Variants of an antibody Fv against an ABM domain-containing protein

The target was an ABM domain-containing protein from the Terrabacteria group, possibly a single domain of it: MIVLVARYVTRPGMADRVEAAVREMITLSRQEEGCLRYEVNRSVERENEFLLYEVYRDEAALEAHRQSPHFRRIVQETIVPLLEQRERQFYRPVTP

The starting Fv, numbered sequentially along each chain, was: VH: QVQLQESGPGLVKPSETLSLTCTVSGFSHSNNFIHWVRQAPGKGLEWLGVIGTDEDGYYNTPFTSRLTISVDTSKNQFSLKLSSVTAADTAVYYCARIRDGAFAHWGQGTLVTVSS VL: EIVLTQSPDFQSVTPKEKVTITCRASQSVSTYLHWYQQKPDQSPKLLIKHASTLESGIPSRFSGSGSGTDFTLTINSLEAEDAATYYCQQSYGVPPTFGQGTKLEIK

Predicted complex (target, then binder):
Amino acid sequence: MIVLVARYVTRPGMADRVEAAVREMITLSRQEEGCLRYEVNRSVERENEFLLYEVYRDEAALEAHRQSPHFRRIVQETIVPLLEQRERQFYRPVTP
Amino acid sequence: QVQLQESGPGLVKPSETLSLTCTVSGFSHSNNFIHWVRQAPGKGLEWLGVIGTDEDGYYNTPFTSRLTISVDTSKNQFSLKLSSVTAADTAVYYCARIRDGAFAHWGQGTLVTVSS
Amino acid sequence: EIVLTQSPDFQSVTPKEKVTITCRASQSVSTYLHWYQQKPDQSPKLLIKHASTLESGIPSRFSGSGSGTDFTLTINSLEAEDAATYYCQQSYGVPPTFGQGTKLEIK
Repeated sequence: MIVLVARYVTRPGMADRVEAAVREMITLSRQEEGCLRYEVNRSVERENEFLLYEVYRDEAALEAHRQSPHFRRIVQETIVPLLEQRERQFYRPVTP
Repeated sequence: QVQLQESGPGLVKPSETLSLTCTVSGFSHSNNFIHWVRQAPGKGLEWLGVIGTDEDGYYNTPFTSRLTISVDTSKNQFSLKLSSVTAADTAVYYCARIRDGAFAHWGQGTLVTVSS
Repeated sequence: EIVLTQSPDFQSVTPKEKVTITCRASQSVSTYLHWYQQKPDQSPKLLIKHASTLESGIPSRFSGSGSGTDFTLTINSLEAEDAATYYCQQSYGVPPTFGQGTKLEIK
């Protein structure tokens, strides 16, 4: 299981447009068999900042997500041009 | 303090692939974006595309079939390849970084001439 | 694609004069319009961001105004070093686009 934590910082004034795009991305990503969790949060303190929490079954599921038509259309073609920064960090779950 | 420096071949033959490198220093390790912009001699500025350090990017519509932008994070290098070039691709090529919504940081530019 | 049209294309100016350059967008860009100066054989230099905000280190004789579709760059009391080409650029739409440029020369 792979946990991906992402932080988006939008260009000034673009947060509402990015929020609209991520709403669709949430719906479509959750339909992927290998995407176990897809959650997006907008910062209450910084108007242009988002926190994404994503969980994939394995590396093949993560690659399928990145190759999906909705990833290309929404993340690459819509969101990326609206960002100033993006951080991505990978984790493994810690279980009892 | 971000510093950007382009490098490339200077001369490329028609129909071949133009290949450029942007070396970045002072770059934040929090996944940042590099933009490519070009300027034909005596002409205005044309935005080509953007890429992040995780290889997600967006290309301006006229270039979607010919343009590839990539990154080597171990070398802080961003690369641009433009295939099937013609004389219309002769330009100074810049890499640039946005800060606070505007292009605040530019490299010095590198001239690429497409000629037989 | 949002087209930016600058006026004039070229202006020959006398030092100490007030110079005004305009930029018109084909559709509203709100305040997401920026101004750059470019001297021969140099990269563009950011002057004004978000229509009216002066970039750090830029002389106060430069100012910008406007919103929506009509924007103005003003140089109050032109200096010889201000001879350059000036570009507006919008960051509201995708792709970002630049105006065609306005060249200022000193008489």

All structures and binding outcomes described here were computed predictions, and none was measured.

The first mutant carried heavy D56Y in CDR-H2, where the aspartate had rested against target F71 and formed a salt bridge with target R86. The edit was likely a setback for predicted binding, and the starting design remained the incumbent. The tyrosine lay against target R66, F71, Q76 and R86, and heavy N31 came into contact with target E87. This wider contact apparently did not make up for the lost charge pair.

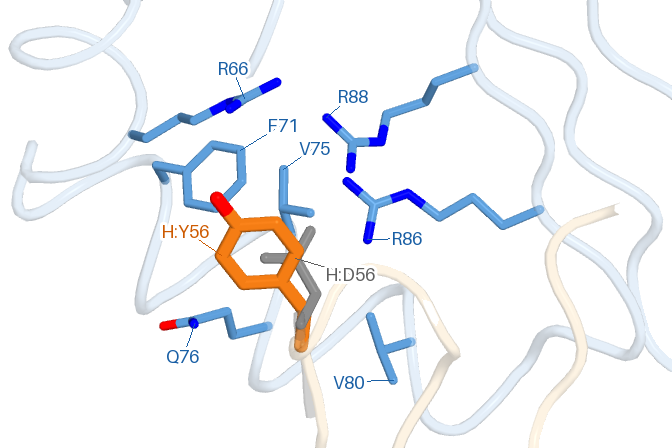
Heavy D56Y near target R66, F71, Q76 and R86, with the old side chain in gray, the new one in orange and target residues in blue. Dashes in these pictures mark polar contacts in a single prediction; some don't hold up in repeat predictions, and the text doesn't count them.

Heavy Y58N replaced a CDR-H2 tyrosine that had leaned on the helical target residues E77 and P81. Upon this edit, the complex was predicted to form about as readily, and the incumbent was kept. The asparagine still touched target P81 and met Q76 in place of E77, which suggested that the aromatic ring was dispensable.

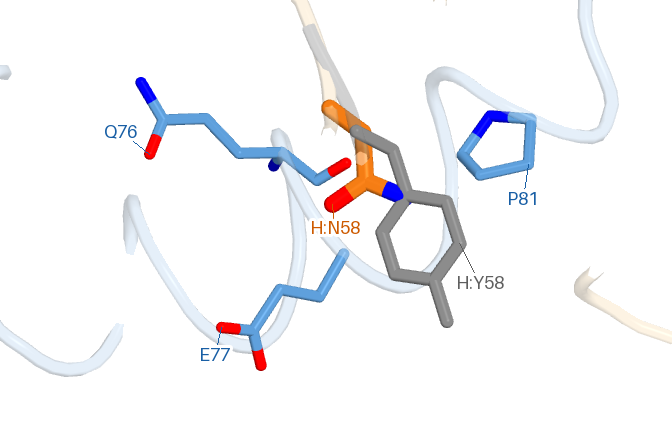
Heavy Y58N beside target Q76, E77 and P81.

Light P96F changed a CDR-L3 proline that had made no lasting contact with the target. As a result of the edit, predicted affinity was gained, and this mutant became the incumbent. The phenylalanine settled against target R11, a loop residue, which also gained a contact with heavy I98 and a further hydrogen bond from light S91. Light Y32 exchanged its packing against target G13 for a hydrogen bond to that residue's backbone. Aromatic rings pair well with arginine, and this one probably filled space beside target R11 and steadied the surrounding loop.

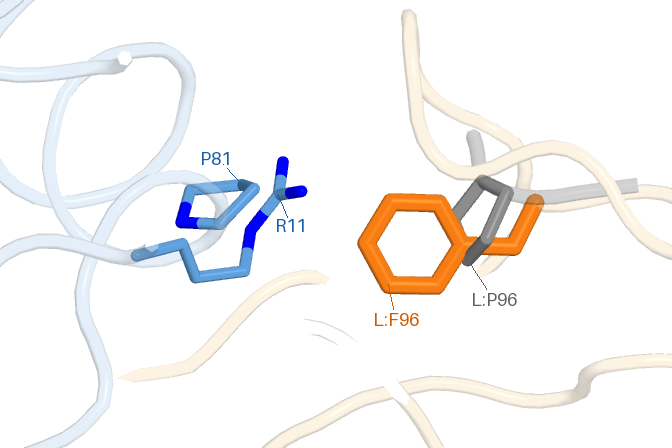
Light P96F with target R11 and P81.

The next mutant combined heavy D56E, Y58N and R99D with light Y92E. In the incumbent, heavy D56 touched target F71 and paired with both R86 and R88, heavy Y58 lay on target E77 and P81, and heavy R99 in CDR-H3 grazed target E84. Light Y92 in CDR-L3 held target R17 through packing and a backbone hydrogen bond. Relative to the incumbent, modelled affinity was lowered, and the set was dropped. Heavy E56 bridged to target R66 instead and hydrogen-bonded to Q76, heavy N58 bonded to the backbone of target Q76 and E77, and light E92 gained a salt bridge with target R17. Heavy D99 sat near the like charge of target E84. That repulsion and the lost bridges may have outweighed the gains, although the edits could not be judged separately.

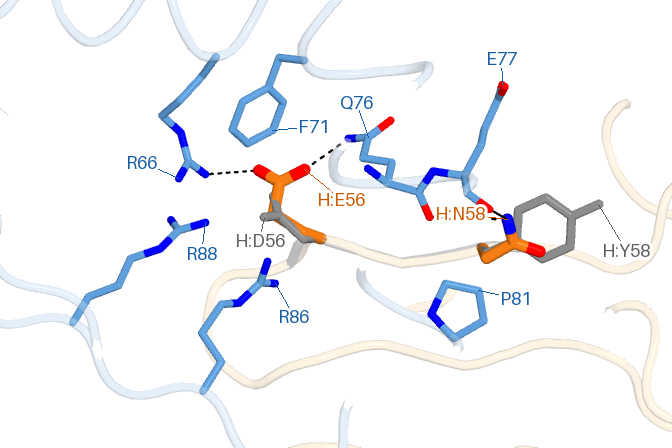
Heavy D56E and Y58N among target R66, Q76, E77, R86 and R88.

Heavy N31G removed a CDR-H1 side chain that had rested on target Q85. Taken on its own, the edit appeared neutral for predicted binding, and the incumbent stood. The glycine made a backbone-to-backbone hydrogen bond with R86 in a target strand. Elsewhere, heavy Y58 shifted from target P81 to Q76, and light F96 lost touch with target R11, so gains and losses may have cancelled.

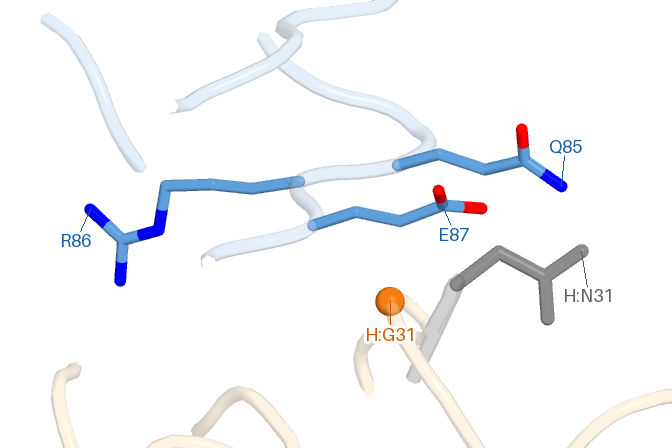
Heavy N31G alongside target Q85, R86 and E87.

Heavy D56W put tryptophan in place of the aspartate that contacted target F71, R86 and R88. The prediction flagged a steep fall in affinity, and the edit was discarded. The mutant could not be placed reliably on the target, leaving its contacts unknown. A bulky neutral ring could not have kept the salt bridges and may also have crowded the site.

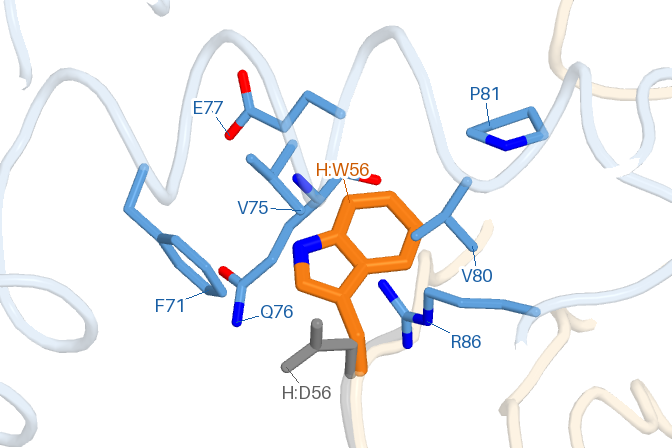
Heavy D56W laid onto the incumbent's pose, near target F71, Q76, V80 and R86.

Heavy G101R added a long, charged side chain to a CDR-H3 position whose backbone had hydrogen-bonded to target E84. It was likely a severe setback for computed binding, and the glycine was retained. No dependable model of the complex emerged. Because the backbone came so close to the target here, there may have been no room for a side chain.

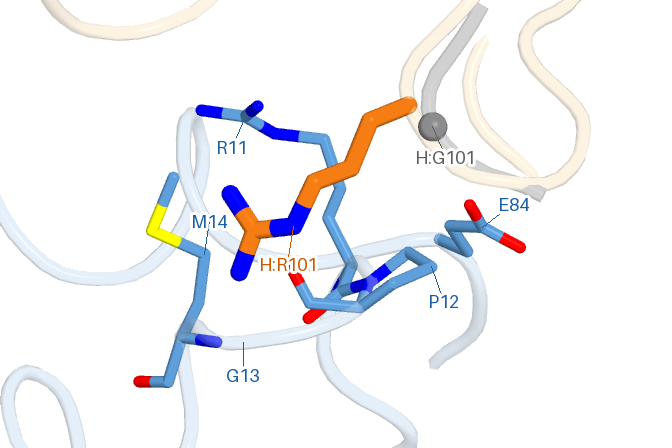
Heavy G101R laid onto the incumbent's pose, near target R11, P12, M14 and E84.

Heavy D56E, now alone, lengthened the acid that touched target F71 and paired with R86 and R88 by one methylene group. Upon this edit, the complex was predicted to form far less readily, and the aspartate stayed. Yet the glutamate kept those partners, adding a salt bridge with target R66 and a backbone hydrogen bond to R86, while heavy Y58 moved from target P81 to Q76. The contacts did not explain so large a loss. One possibility was that the longer side chain fitted only by straining the loop.

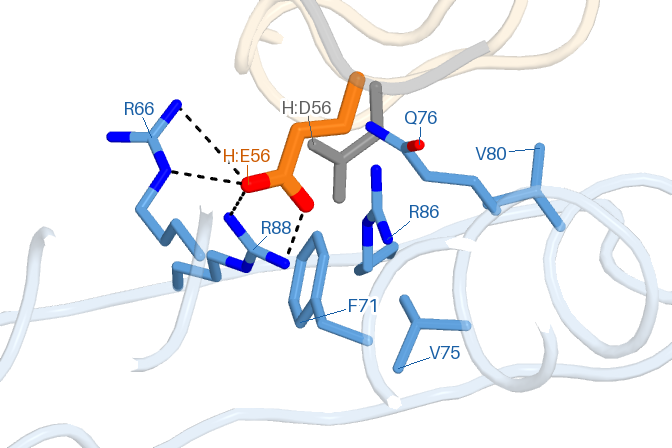
Heavy D56E with target R66, F71, R86 and R88.

Another mutant joined heavy D56E and G57P to light Y92E and F96P. Heavy D56 had bridged target R86 and R88, heavy G57 had skimmed target Q76 and V80, and light Y92 and F96 had lain against target R17 and R11, respectively. As a result of these edits, much predicted affinity was lost, and none was kept. Heavy E56 paired with target R66 and R86, heavy P57 found no stable partner, and light E92 formed a salt bridge with target R17. With proline restored at light 96, the contacts gained around target R11 and G13 disappeared. Both that reversion and heavy D56E probably contributed, given the single-edit comparisons.

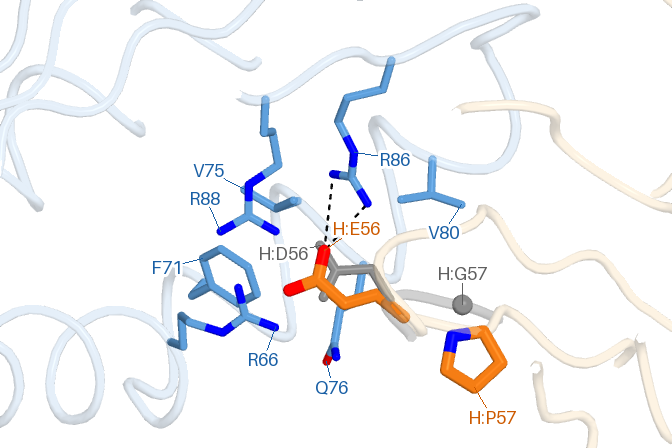
Heavy D56E and G57P near target R66, F71, Q76, V80 and R86.

Heavy D56E was then combined with heavy R97Y and light H50Y and F96L. Heavy D56 had engaged target F71, R86 and R88, heavy R97 in CDR-H3 had brushed target Q85, light H50 in CDR-L2 had rested on target P12, and light F96 on target R11. Against the incumbent, computed affinity was sharply lowered, and the mutant was set aside. Heavy E56 retained both bridges, light Y50 stayed on target P12, and heavy S30 reached target Q85. Heavy Y97 had no consistent contact, however, and light L96 scarcely reached target R11. Heavy D56E could have sufficed for the decline, with looser packing on target R11 perhaps adding to it.

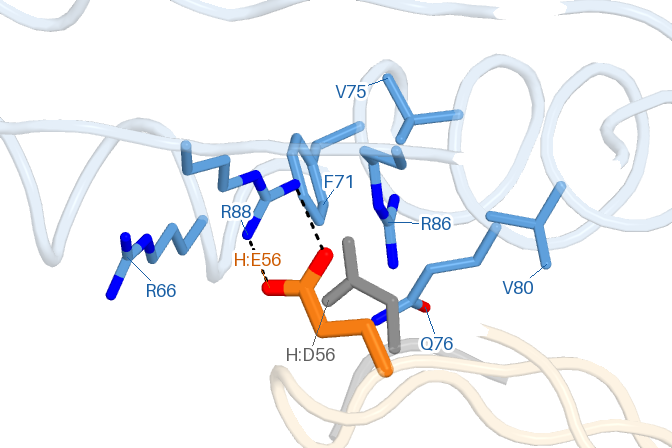
The heavy D56E edit of this mutant, with target F71, R86 and R88.

A mutant confined to the heavy chain carried D56E, Y58N, I98H and R99H. Heavy D56 had contacted target F71, R86 and R88, and heavy Y58 target E77 and P81. Heavy I98 had packed against target R11 and E84, while heavy R99 only just reached the latter. Taken together, the edits appeared to disfavor binding strongly in the model, and they were not adopted. The pose was too uncertain for contacts to be read. Replacing the hydrophobic isoleucine may have compounded the cost of heavy D56E.

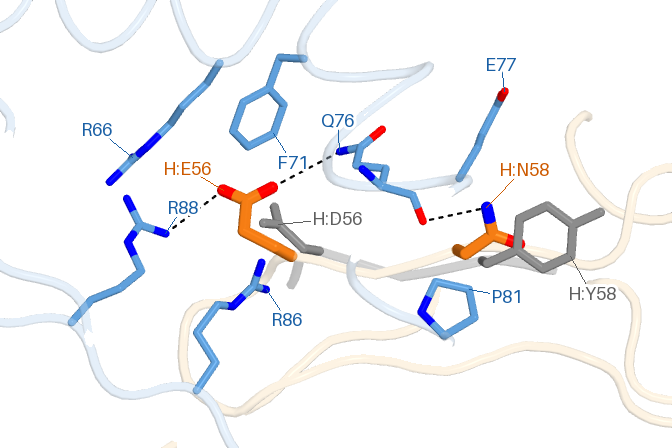
Heavy D56E and Y58N laid onto the incumbent's pose, near target F71, E77, P81 and R86.

Heavy N31F, D56E, G57K and Y58N were tried together. In that order, the old residues had touched target Q85; F71, R86 and R88; Q76 and V80, faintly; and E77 and P81. Predicted affinity registered a large drop, leaving the incumbent in place. Heavy F31 lay on target E87, heavy K57 grazed target Q76, and heavy N58 touched target P81 and bonded to the Q76 backbone. Heavy E56 kept target F71 and hydrogen-bonded to Q76 but formed no salt bridge, a plausible source of part of the loss.

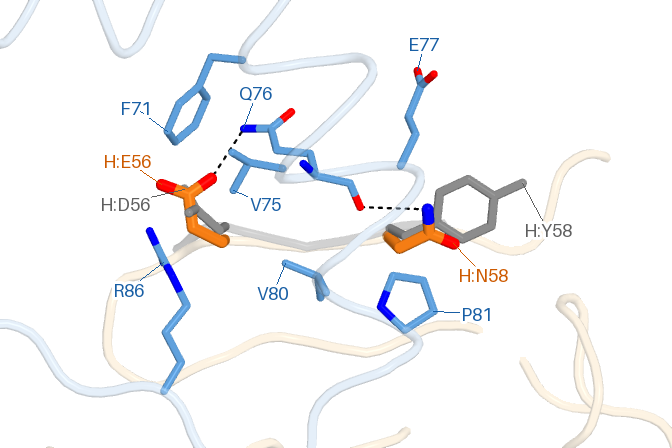
Heavy D56E and Y58N with target F71, Q76, P81 and R86.

Heavy G101V placed a small, branched side chain on the residue whose backbone bonded to target E84. The edit was likely a major setback for predicted affinity and was rejected. As with arginine, the bound arrangement could not be modelled with confidence. That a neutral side chain also fared so poorly pointed to a need for glycine's small size or backbone freedom.

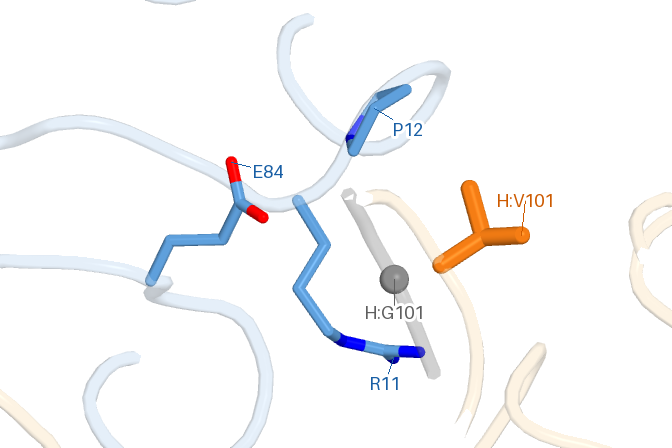
Heavy G101V laid onto the incumbent's pose, near target R11, P12 and E84.

Heavy R99E reversed the charge of a residue in marginal contact with target E84. Upon this edit, the complex was expected to form less readily, and the incumbent was unchanged. The glutamate remained at the fringe of target E84, and heavy Y58 picked up target Q76. Since charges interact without close packing, repulsion between the two glutamates was a reasonable explanation.

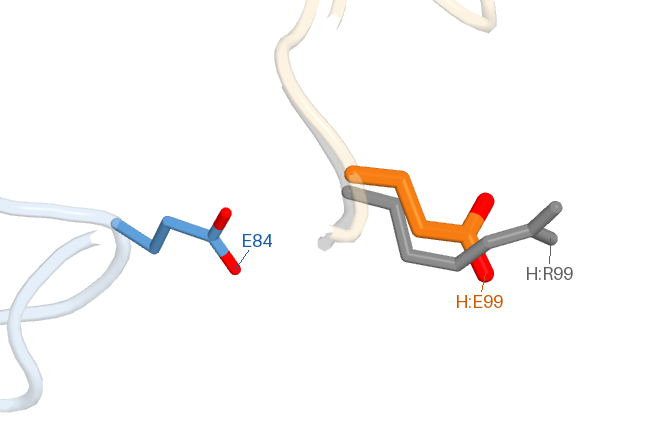
Heavy R99E and target E84.

The following mutant brought together heavy N31G, G57T and R99K with light Y92Q. Heavy N31 had rested on target Q85, heavy G57 had brushed target Q76 and V80, heavy R99 had grazed target E84, and light Y92 had held target R17. As a result of these edits, modelled affinity was gained, and all four passed into a new incumbent. Heavy G31 made its backbone-to-backbone bond with target R86, and light Q92 kept the backbone bond to target R17 while replacing packing with another hydrogen bond. Heavy T57 and K99 only lightly touched target Q76 and E84, respectively. The added hydrogen bonds may have helped, but no single edit could be credited, and heavy N31G alone had been neutral.

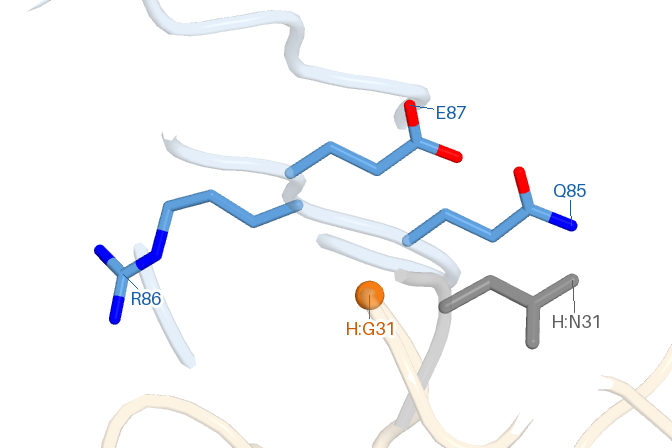
The heavy N31G edit of this mutant, beside target Q85, R86 and E87.

Heavy Y58S shortened the side chain that lay across target E77 and P81. Relative to the incumbent, predicted affinity was raised, and the serine was carried forward. It touched only target P81, so no new contact accounted for the gain. A very small residue might have let CDR-H2 sit more comfortably against the helical surface, whereas the somewhat larger asparagine had made no difference in the starting background.

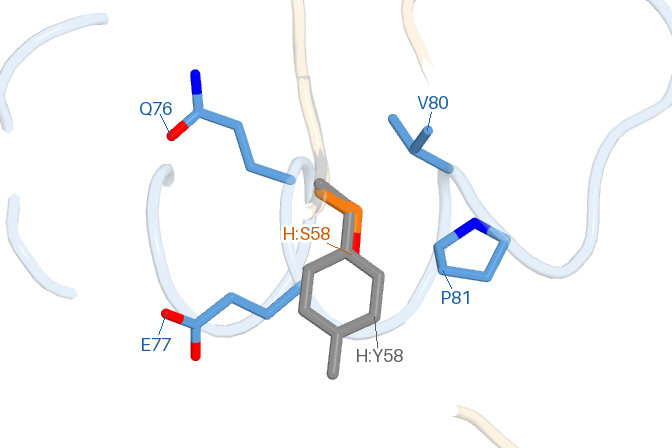
Heavy Y58S with target Q76, E77, V80 and P81.

Heavy N32Y enlarged a CDR-H1 residue that had hardly touched target E84. Taken on its own, the edit appeared to favor predicted binding, and this mutant became the incumbent. The tyrosine's contact with target E84 was still slight, but heavy H29 now packed against target Q85, heavy V50 met target V80, and heavy T57 hydrogen-bonded to target R72. The benefit was therefore probably indirect, arising from an adjustment of the heavy-chain loops.

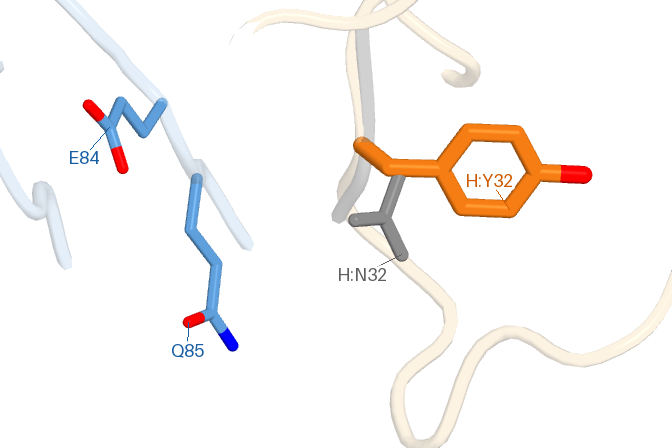
Heavy N32Y near target E84 and Q85.

The best design of the series thus carried heavy N31G, N32Y, G57T, Y58S and R99K with light Y92Q and P96F. It ranked far above the start in predicted binding, and its interface was modelled with confidence. Its sequence was: VH: QVQLQESGPGLVKPSETLSLTCTVSGFSHSGYFIHWVRQAPGKGLEWLGVIGTDEDTSYNTPFTSRLTISVDTSKNQFSLKLSSVTAADTAVYYCARIKDGAFAHWGQGTLVTVSS VL: EIVLTQSPDFQSVTPKEKVTITCRASQSVSTYLHWYQQKPDQSPKLLIKHASTLESGIPSRFSGSGSGTDFTLTINSLEAEDAATYYCQQSQGVPFTFGQGTKLEIK

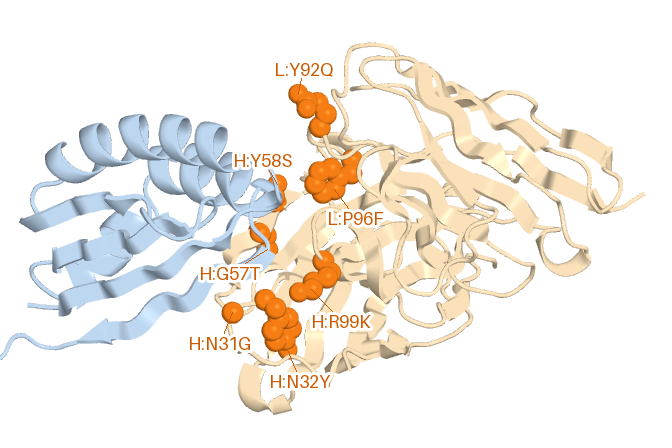
The whole final complex, with the target in pale blue, the binder in pale orange and the side chains that differ from the start as orange spheres.

Overall, the predictions favored a heavy chain fitted closely to the target strand from E84 to R88. Heavy D54 and D56 supplied short acidic side chains for target R86 and R88, and glycines at heavy 31 and 101 offered backbone hydrogen bonds to target R86 and E84. The aromatic heavy F33 covered target V80 and L83 through R86, although, like heavy D54, it was never varied. At the target loop, the models preferred an aromatic ring at light 96 against target R11, accompanied by heavy I98 and light S91. They also favored serine at heavy 58 and tyrosine at heavy 32. Neutral hydrogen-bonding residues at heavy 57 and light 92, facing target R72 and R17, were supported only as part of a combination.

The predictions argued against any side chain at heavy 101, an acid in place of the basic residue at heavy 99, and a return to proline at light 96. They also disfavored every larger residue tried at heavy 56, including glutamate, so the target appeared to need the short reach of aspartate there as well as its charge.